The target is an N-acetyltransferase from Zooshikella ganghwensis, possibly a single domain of it: MEILVGKRSHVEAITEIFNHYILTSNARFEEEIFTYENRLEWFLQFNPDTRHQIYVAQTHNEVLGFACSQPYRPSMAFSETVEVTIYLRENAKGAGIGTALYTSLFSALSTQRVHRALCGIALPNDASVNFHKRFGFSEVGVFNEYVRAC

The starting design is a minibinder of 92 residues: GLILVPLEVDIAPDEEDPEAVKAAVREAIREVRAQGGNDSPPVGVILAMDLDDDHPFLVFEMRLSEAQRAELERRLRAILPGGRSFEITRLN

The site centers on two target strands, Arg116 to Ala122 and Ser138 to Phe143. The binder's second strand makes backbone hydrogen bonds with both, its third runs along target Val140 to Asn144, and its first reaches target Phe78 and Arg116. Every structure and outcome here is a computer prediction, not a measurement. Each mutant is built from, and compared with, the current lead, the best design so far; swapped residues always belong to the binder.

What happens with lysine in place of both Pro42 and Ile46, and phenylalanine in place of Leu58?

Prediction: The mutant is far less likely to bind, by the model. The original side chains all rest against the target's Val140 to Phe143 stretch, and the mutant has no reliable pose. Putting charge on this greasy surface may be costly, though no swap can be singled out.

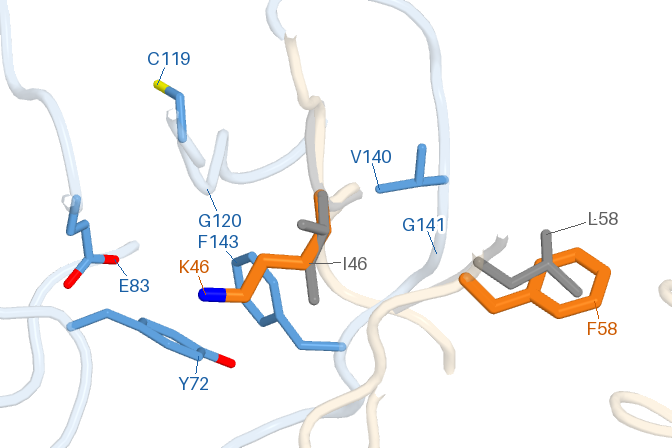
Lysine at 46 and phenylalanine at 58 with target Val140, Gly141 and Phe143; old side chains are gray, new ones orange and target residues blue. Here and below, any dashes link polar atoms that lie close in one sampled model; the text follows the consensus of the predictions, so the two can differ.

How about isoleucine in place of Val43, valine in place of Leu47, phenylalanine in place of Leu51 and arginine in place of Leu58?

Prediction: Predicted affinity decreases sharply. Ile43 keeps the old contacts, Val47 trades target Glu139 for Cys119, and Phe51 touches more of the target. Arg58, however, leaves target Val140 and sits near target Arg116, where like charges plausibly repel.

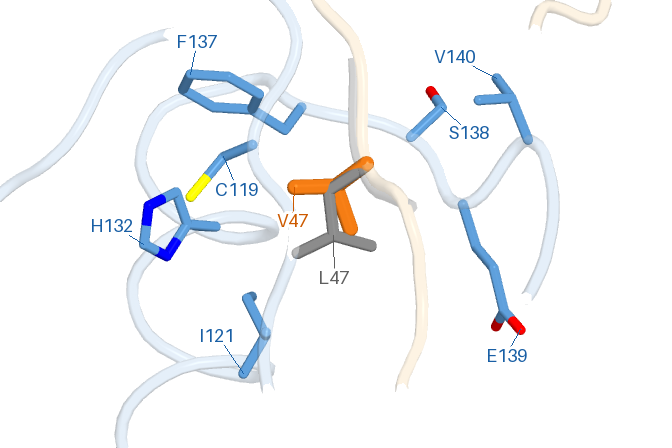
Valine in place of Leu47, with target Cys119, Ile121, His132 and Phe137.

What does glycine in place of Leu58 do alone?

Prediction: It is predicted to impair binding severely. Leucine, on the third strand, covers target Val140; with glycine the model finds no convincing complex. Glycine offers no nonpolar side chain and makes strands more flexible, so both packing and strand stability may suffer.

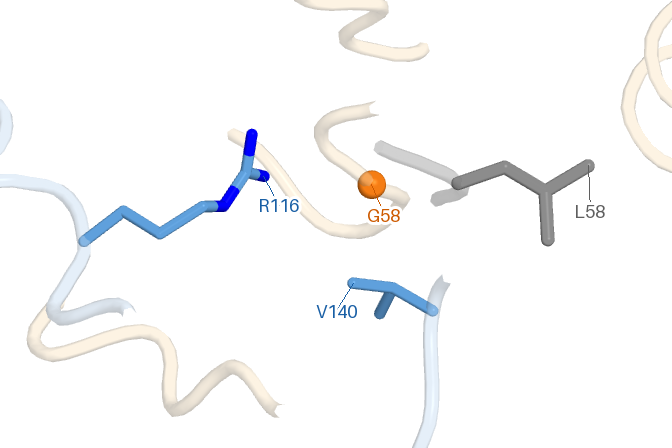
Glycine in place of Leu58, with target Arg116 and Val140.

Does lysine in place of Arg33, in the binder's helix, matter?

Prediction: Predicted binding is reduced. Arginine lies against target Asn144, whereas lysine hydrogen-bonds to it, and binder Val59 loses its backbone bond to target Val142. Keeping the charge is apparently not enough, though the contacts give no firm reason.

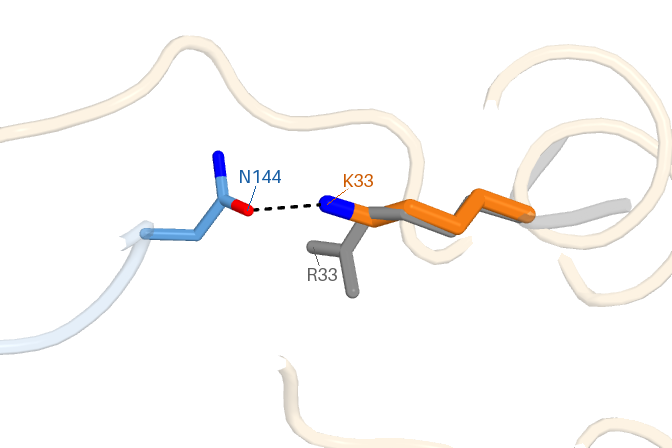
Lysine in place of Arg33, with target Asn144.

What follows from valine in place of Leu47, lysine in place of Asp50, glutamate in place of Val59 and methionine in place of Phe60?

Prediction: Predicted affinity falls steeply, and no dependable pose remains. Asp50 pairs with target Arg116 in the lead, while Val59 rests on target Leu118 and Val140. Reversing one charge and burying another could both hurt, as could the other swaps.

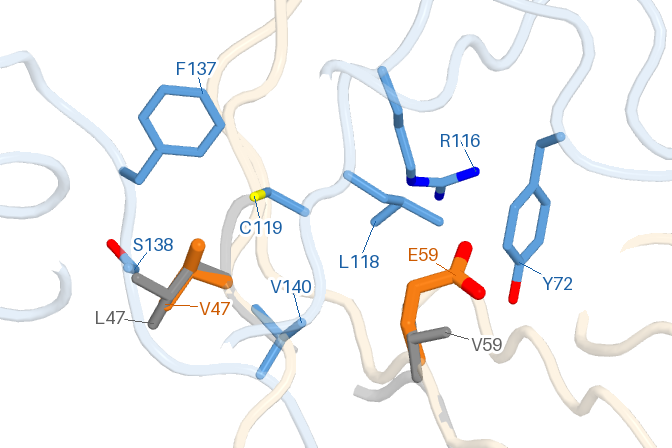
Valine at 47 and glutamate at 59, with target Leu118, Phe137 and Val140.

What about arginine in place of Val43, tyrosine in place of Ile46 and glycine in place of Ala48, all on the second strand?

Prediction: Predicted binding is improved, and this mutant becomes the current lead. All three positions keep their backbone bonds. Tyr46 gives up side-chain contact with target Val140 but reaches Tyr72 and Gly120, Arg43 trades target Tyr146 for Phe29, and Gly48 no longer touches target Val140. The larger ring may fill space beside the target's glycines, but the three swaps share the credit.

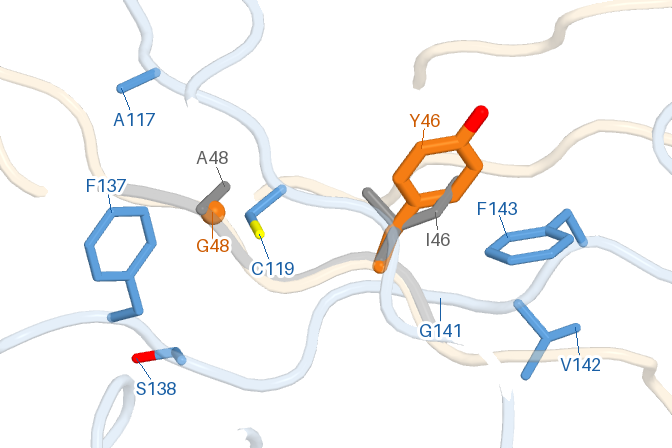
Tyrosine at 46 and glycine at 48, with target Ser138, Gly141 and Phe143.

How does the design fare with proline in place of Leu4, lysine in place of Pro42, histidine in place of Phe57 and glutamate in place of Arg63?

Prediction: Binding becomes far less likely, by the model, with no trustworthy pose. In the lead, Phe57 covers target Arg116, Leu118 and Val140, and Arg63 lies against target Glu145. Histidine is more polar, glutamate could repel Glu145, and proline may disrupt the first strand.

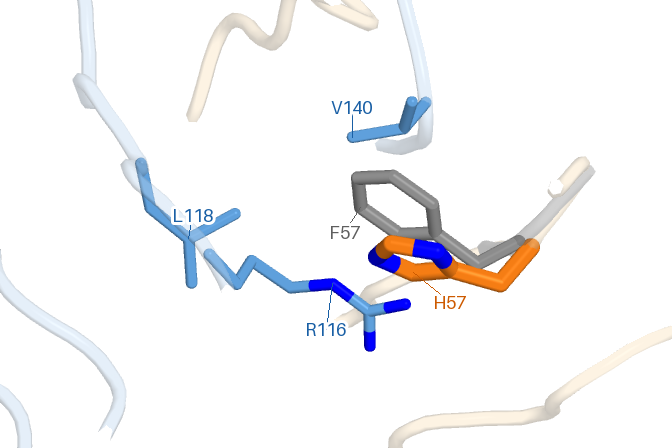
Histidine in place of Phe57, laid onto the earlier design's pose, with target Arg116, Leu118 and Val140.

What comes of phenylalanine in place of both Leu4 and Gly44, lysine in place of Arg63 and leucine in place of Asn92?

Prediction: Predicted binding is greatly reduced. Phe4 reaches target Arg73 and Val147, Phe44 meets target Ala122, Phe143 and Tyr146, and Lys63 forms a salt bridge with target Glu145; Leu92 makes no lasting contact. Yet the binder shifts, and its Tyr46 and Phe60 leave target Gly141. Bulk at 44 may pry the strands out of position.

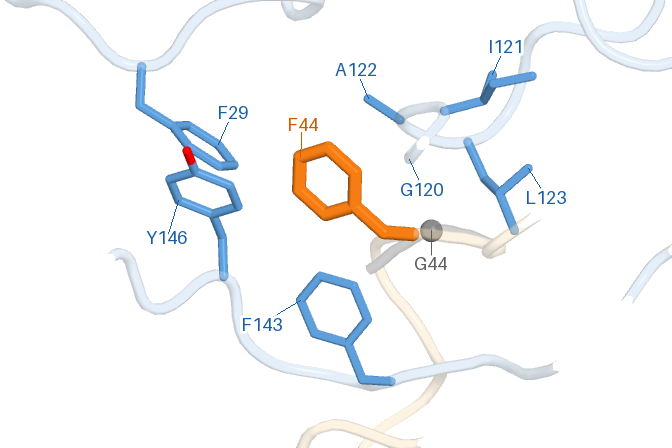
Phenylalanine in place of Gly44, with target Ala122, Phe143 and Tyr146.

And leucine in place of Gly44, valine in place of Tyr46, glutamate in place of Gly48 and phenylalanine in place of Glu61?

Prediction: These swaps are predicted to impair binding heavily. Leu44 adds packing, but Val46 loses target Tyr72, Gly120 and Val142, and Phe61 cannot keep the salt bridge to target Arg73. Glu48 pairs with target Arg116 while binder Glu8 and Asp50 let go of it. The second strand's pattern of small and large side chains may matter more than added contacts.

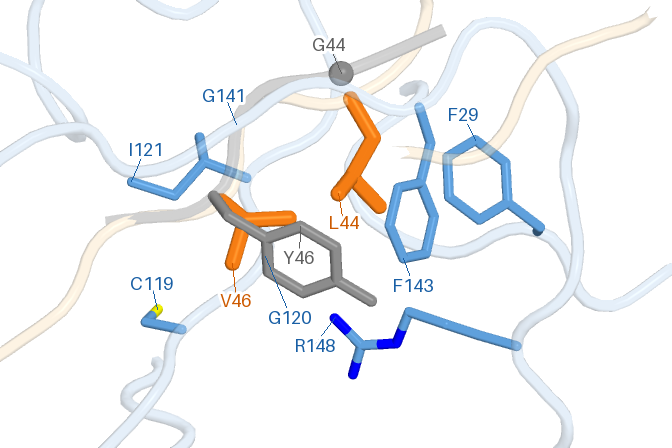
Valine at 46 and leucine at 44, with target Phe29, Gly120 and Phe143.

What is the effect of methionine in place of Leu47, phenylalanine in place of Met49, serine in place of Val59 and glutamine in place of Phe60?

Prediction: Predicted affinity decreases a great deal. Positions 47 and 49 retain their partners. Ser59 and Gln60 make new hydrogen bonds but give up packing on target Val140 to Val142, and backbone bonds to target Val142 and Asn144 disappear. Polar side chains probably secure the third strand less well.

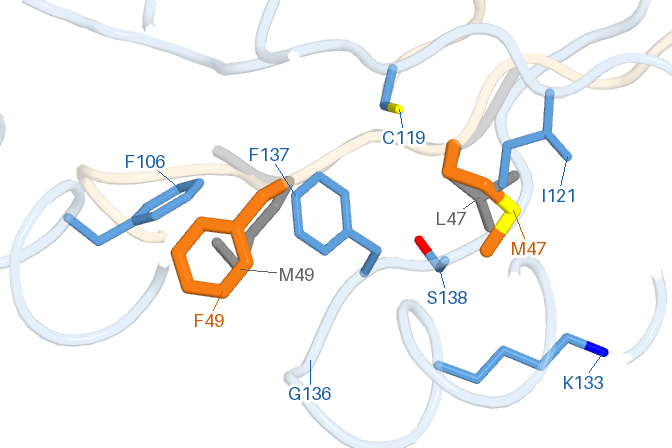
Methionine at 47 and phenylalanine at 49, with target Phe106, Ile121 and Phe137.

What if phenylalanine in place of Met49 is the only swap?

Prediction: Predicted binding is essentially unchanged, so the lead keeps methionine. Both side chains touch target Phe106, Phe135, Gly136 and Phe137, a patch that seems to accept either nonpolar shape. This points to the other three swaps as the source of the previous loss.

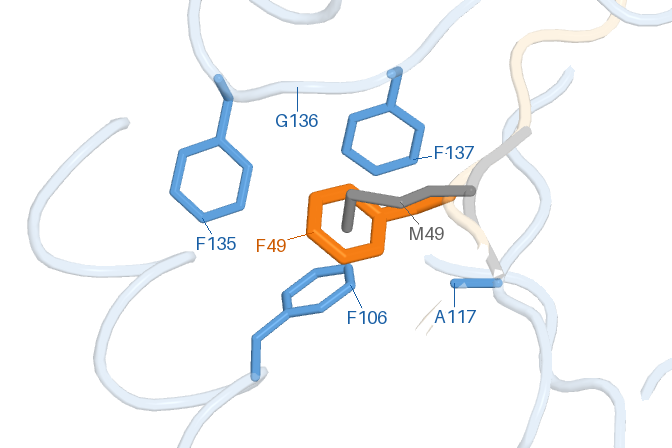
Phenylalanine in place of Met49, with target Phe106, Phe135 and Phe137.

What does phenylalanine in place of Pro6, on the first strand, bring?

Prediction: This swap is predicted to improve binding and is carried forward. Proline only grazes target Arg73, whereas phenylalanine lies against both Tyr72 and Arg73, good partners for an aromatic ring. Binder Glu8 also gains hydrogen bonds to target Tyr72 and Ser75. The gain comes despite binder Glu8 and Asp50 losing their salt bridges to target Arg116.

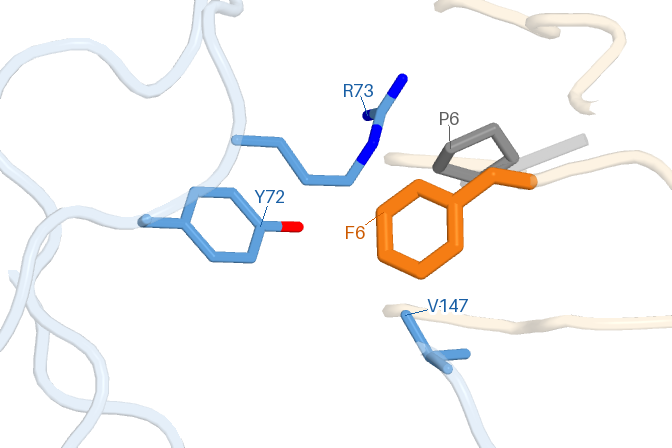
Phenylalanine in place of Pro6, with target Tyr72, Arg73 and Val147.

How about tyrosine in place of Glu8, glutamine in place of Pro41, threonine in place of Gly44 and methionine in place of Gly48?

Prediction: The model rates this mutant far less likely to bind and cannot place it with confidence. Tyrosine cannot reproduce Glu8's salt bridge to target Arg73, and side chains at 44 and 48 may crowd the backbone pairing with target Phe143 and Ser138.

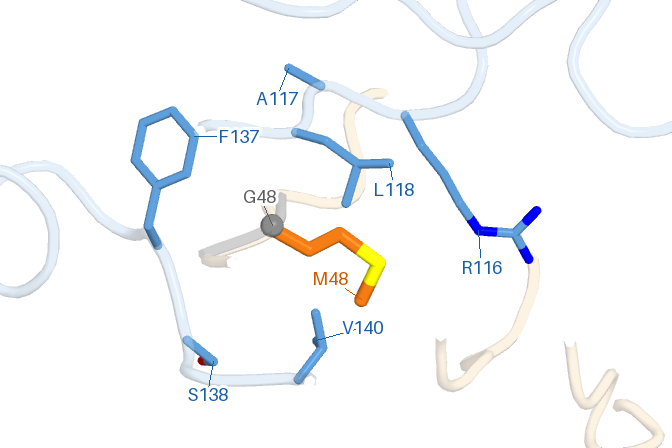
Methionine in place of Gly48, with target Arg116, Leu118 and Ser138.

What happens with isoleucine in place of Phe6, serine in place of Gly44, tryptophan in place of Phe60 and histidine in place of Arg63?

Prediction: Predicted affinity decreases. Ile6 trades target Arg73 for Phe78, and His63 gives up the salt bridge to target Glu145 for a hydrogen bond to Asn144. Trp60 keeps its partners. Ser44 bonds to target Phe143, but backbone pairing there is lost at both 43 and 44, suggesting that even a small side chain can disturb the strand.

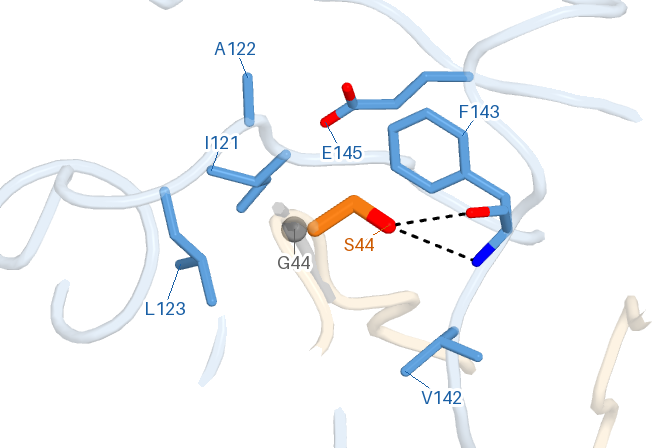
Serine in place of Gly44, with target Leu123, Phe143 and Glu145.

What about histidine in place of Arg33, lysine in place of Asp50 and threonine in place of Val59?

Prediction: Predicted binding is reduced. His33 loses arginine's faint touch on target Asn144, and Lys50 brings positive charge against target His115 and Arg116. Thr59 keeps target Leu118 but, along with binder Phe57, leaves Phe78. Threonine is shaped like valine, so its polarity may contribute.

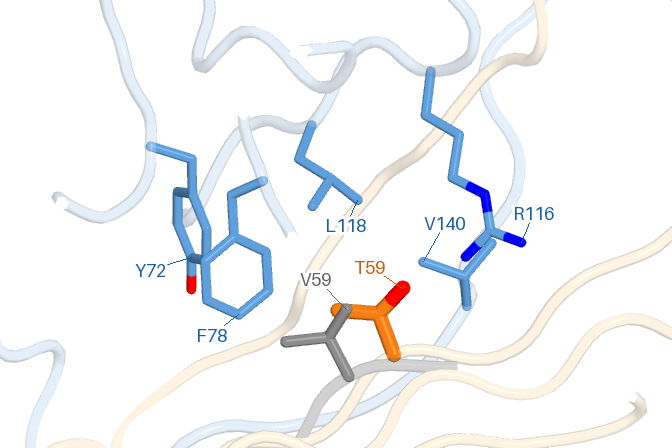
Threonine in place of Val59, with target Phe78, Leu118 and Val140.

What follows from tyrosine in place of Phe6, serine in place of Asp39, and phenylalanine in place of both Met49 and Met62?

Prediction: Predicted affinity increases, making this the current lead. Tyr6 keeps the ring's packing and adds a hydrogen bond to target Tyr72, while Phe49 reaches target Phe106. Positions 39 and 62 have little or no target contact, before or after. The new hydroxyl is a plausible contributor, since Phe49 alone made no difference earlier, but it is not tested separately.

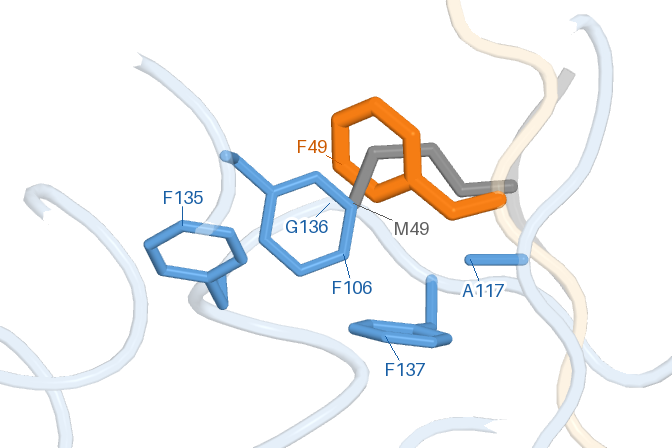
Phenylalanine in place of Met49, with target Phe106, Gly136 and Phe137.

How does the design take arginine in place of both Gly44 and Tyr46, and valine in place of Glu61?

Prediction: Predicted binding is drastically reduced, with no credible pose. In the lead, Tyr46 nestles among target Leu118, Gly120, Phe143 and Tyr146, and Glu61 hydrogen-bonds to the target backbone from Asn144 to Val147. Valine's side chain cannot make such bonds, and two arginines probably fit the nonpolar center poorly.

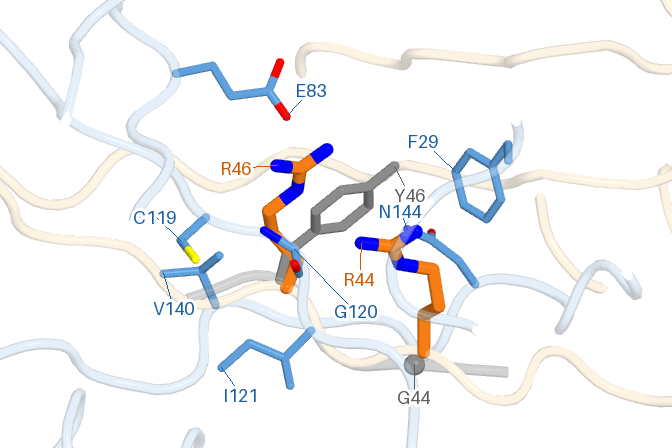
Arginine at 46 and 44, with target Phe29, Glu83 and Gly120.

What results from tyrosine in place of Leu4, histidine in place of Pro41 and tryptophan in place of His55?

Prediction: The mutant is much less likely to bind, by the model. The three positions keep their respective target partners, Glu145, Asn144 and His115. Binder Ser40 loses its bond to target Asn144 and binder Phe57 leaves target Phe78, but these modest changes do not explain so large a drop.

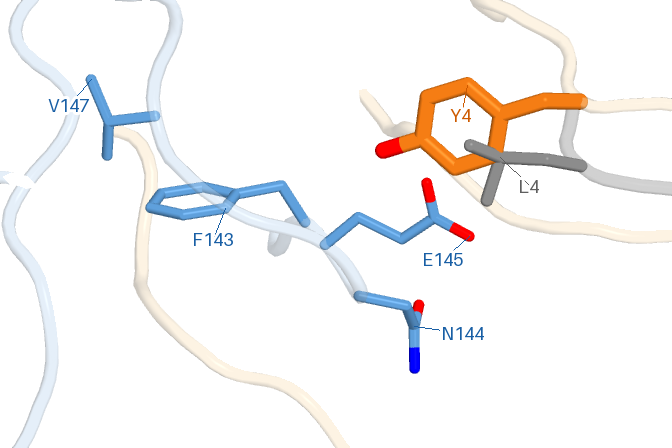
Tyrosine in place of Leu4, with target Asn144, Glu145 and Val147.

The best design overall carries Tyr6, Ser39, Arg43, Tyr46, Gly48, Phe49 and Phe62, has a confidently modelled interface, and is predicted to bind far better than the start: GLILVYLEVDIAPDEEDPEAVKAAVREAIREVRAQGGNSSPPRGVYLGFDLDDDHPFLVFEFRLSEAQRAELERRLRAILPGGRSFEITRLN

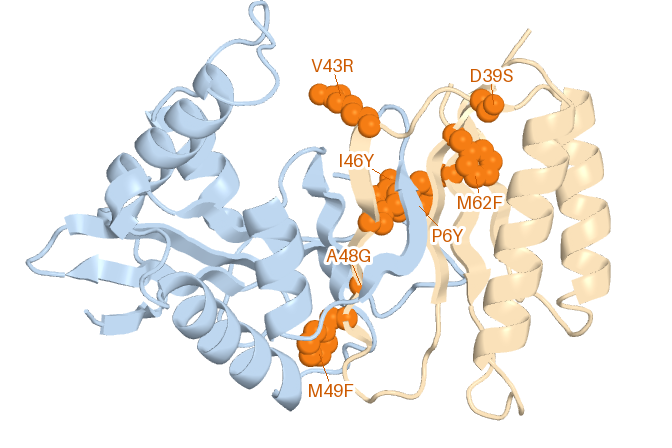
The final complex, with the target pale blue, the binder pale orange and side chains that differ from the start as orange spheres.

The predictions favor a binder whose second strand, positions 43 to 49, pairs through its backbone with both target strands. Along it they favor glycine at 44 and 48, tyrosine at 46, leucine at 47, and methionine or phenylalanine at 49 for the patch around target Phe106. On the third strand they favor nonpolar side chains at 57 to 60 over target Leu118 and Val140 to Val142, glutamate at 61 for the backbone beyond, and arginine at 63 facing target Glu145. At the edge, they favor an aromatic ring at 6 and glutamate at 8 beside target Tyr72 and Arg73.

They disfavor stripping the side chain from 58 and replacing Arg33 with lysine. Less certainly, because these swaps come in groups, they disfavor any side chain at 44, charge at 46, polar residues at 59 and 60, and positive charge near target Arg116.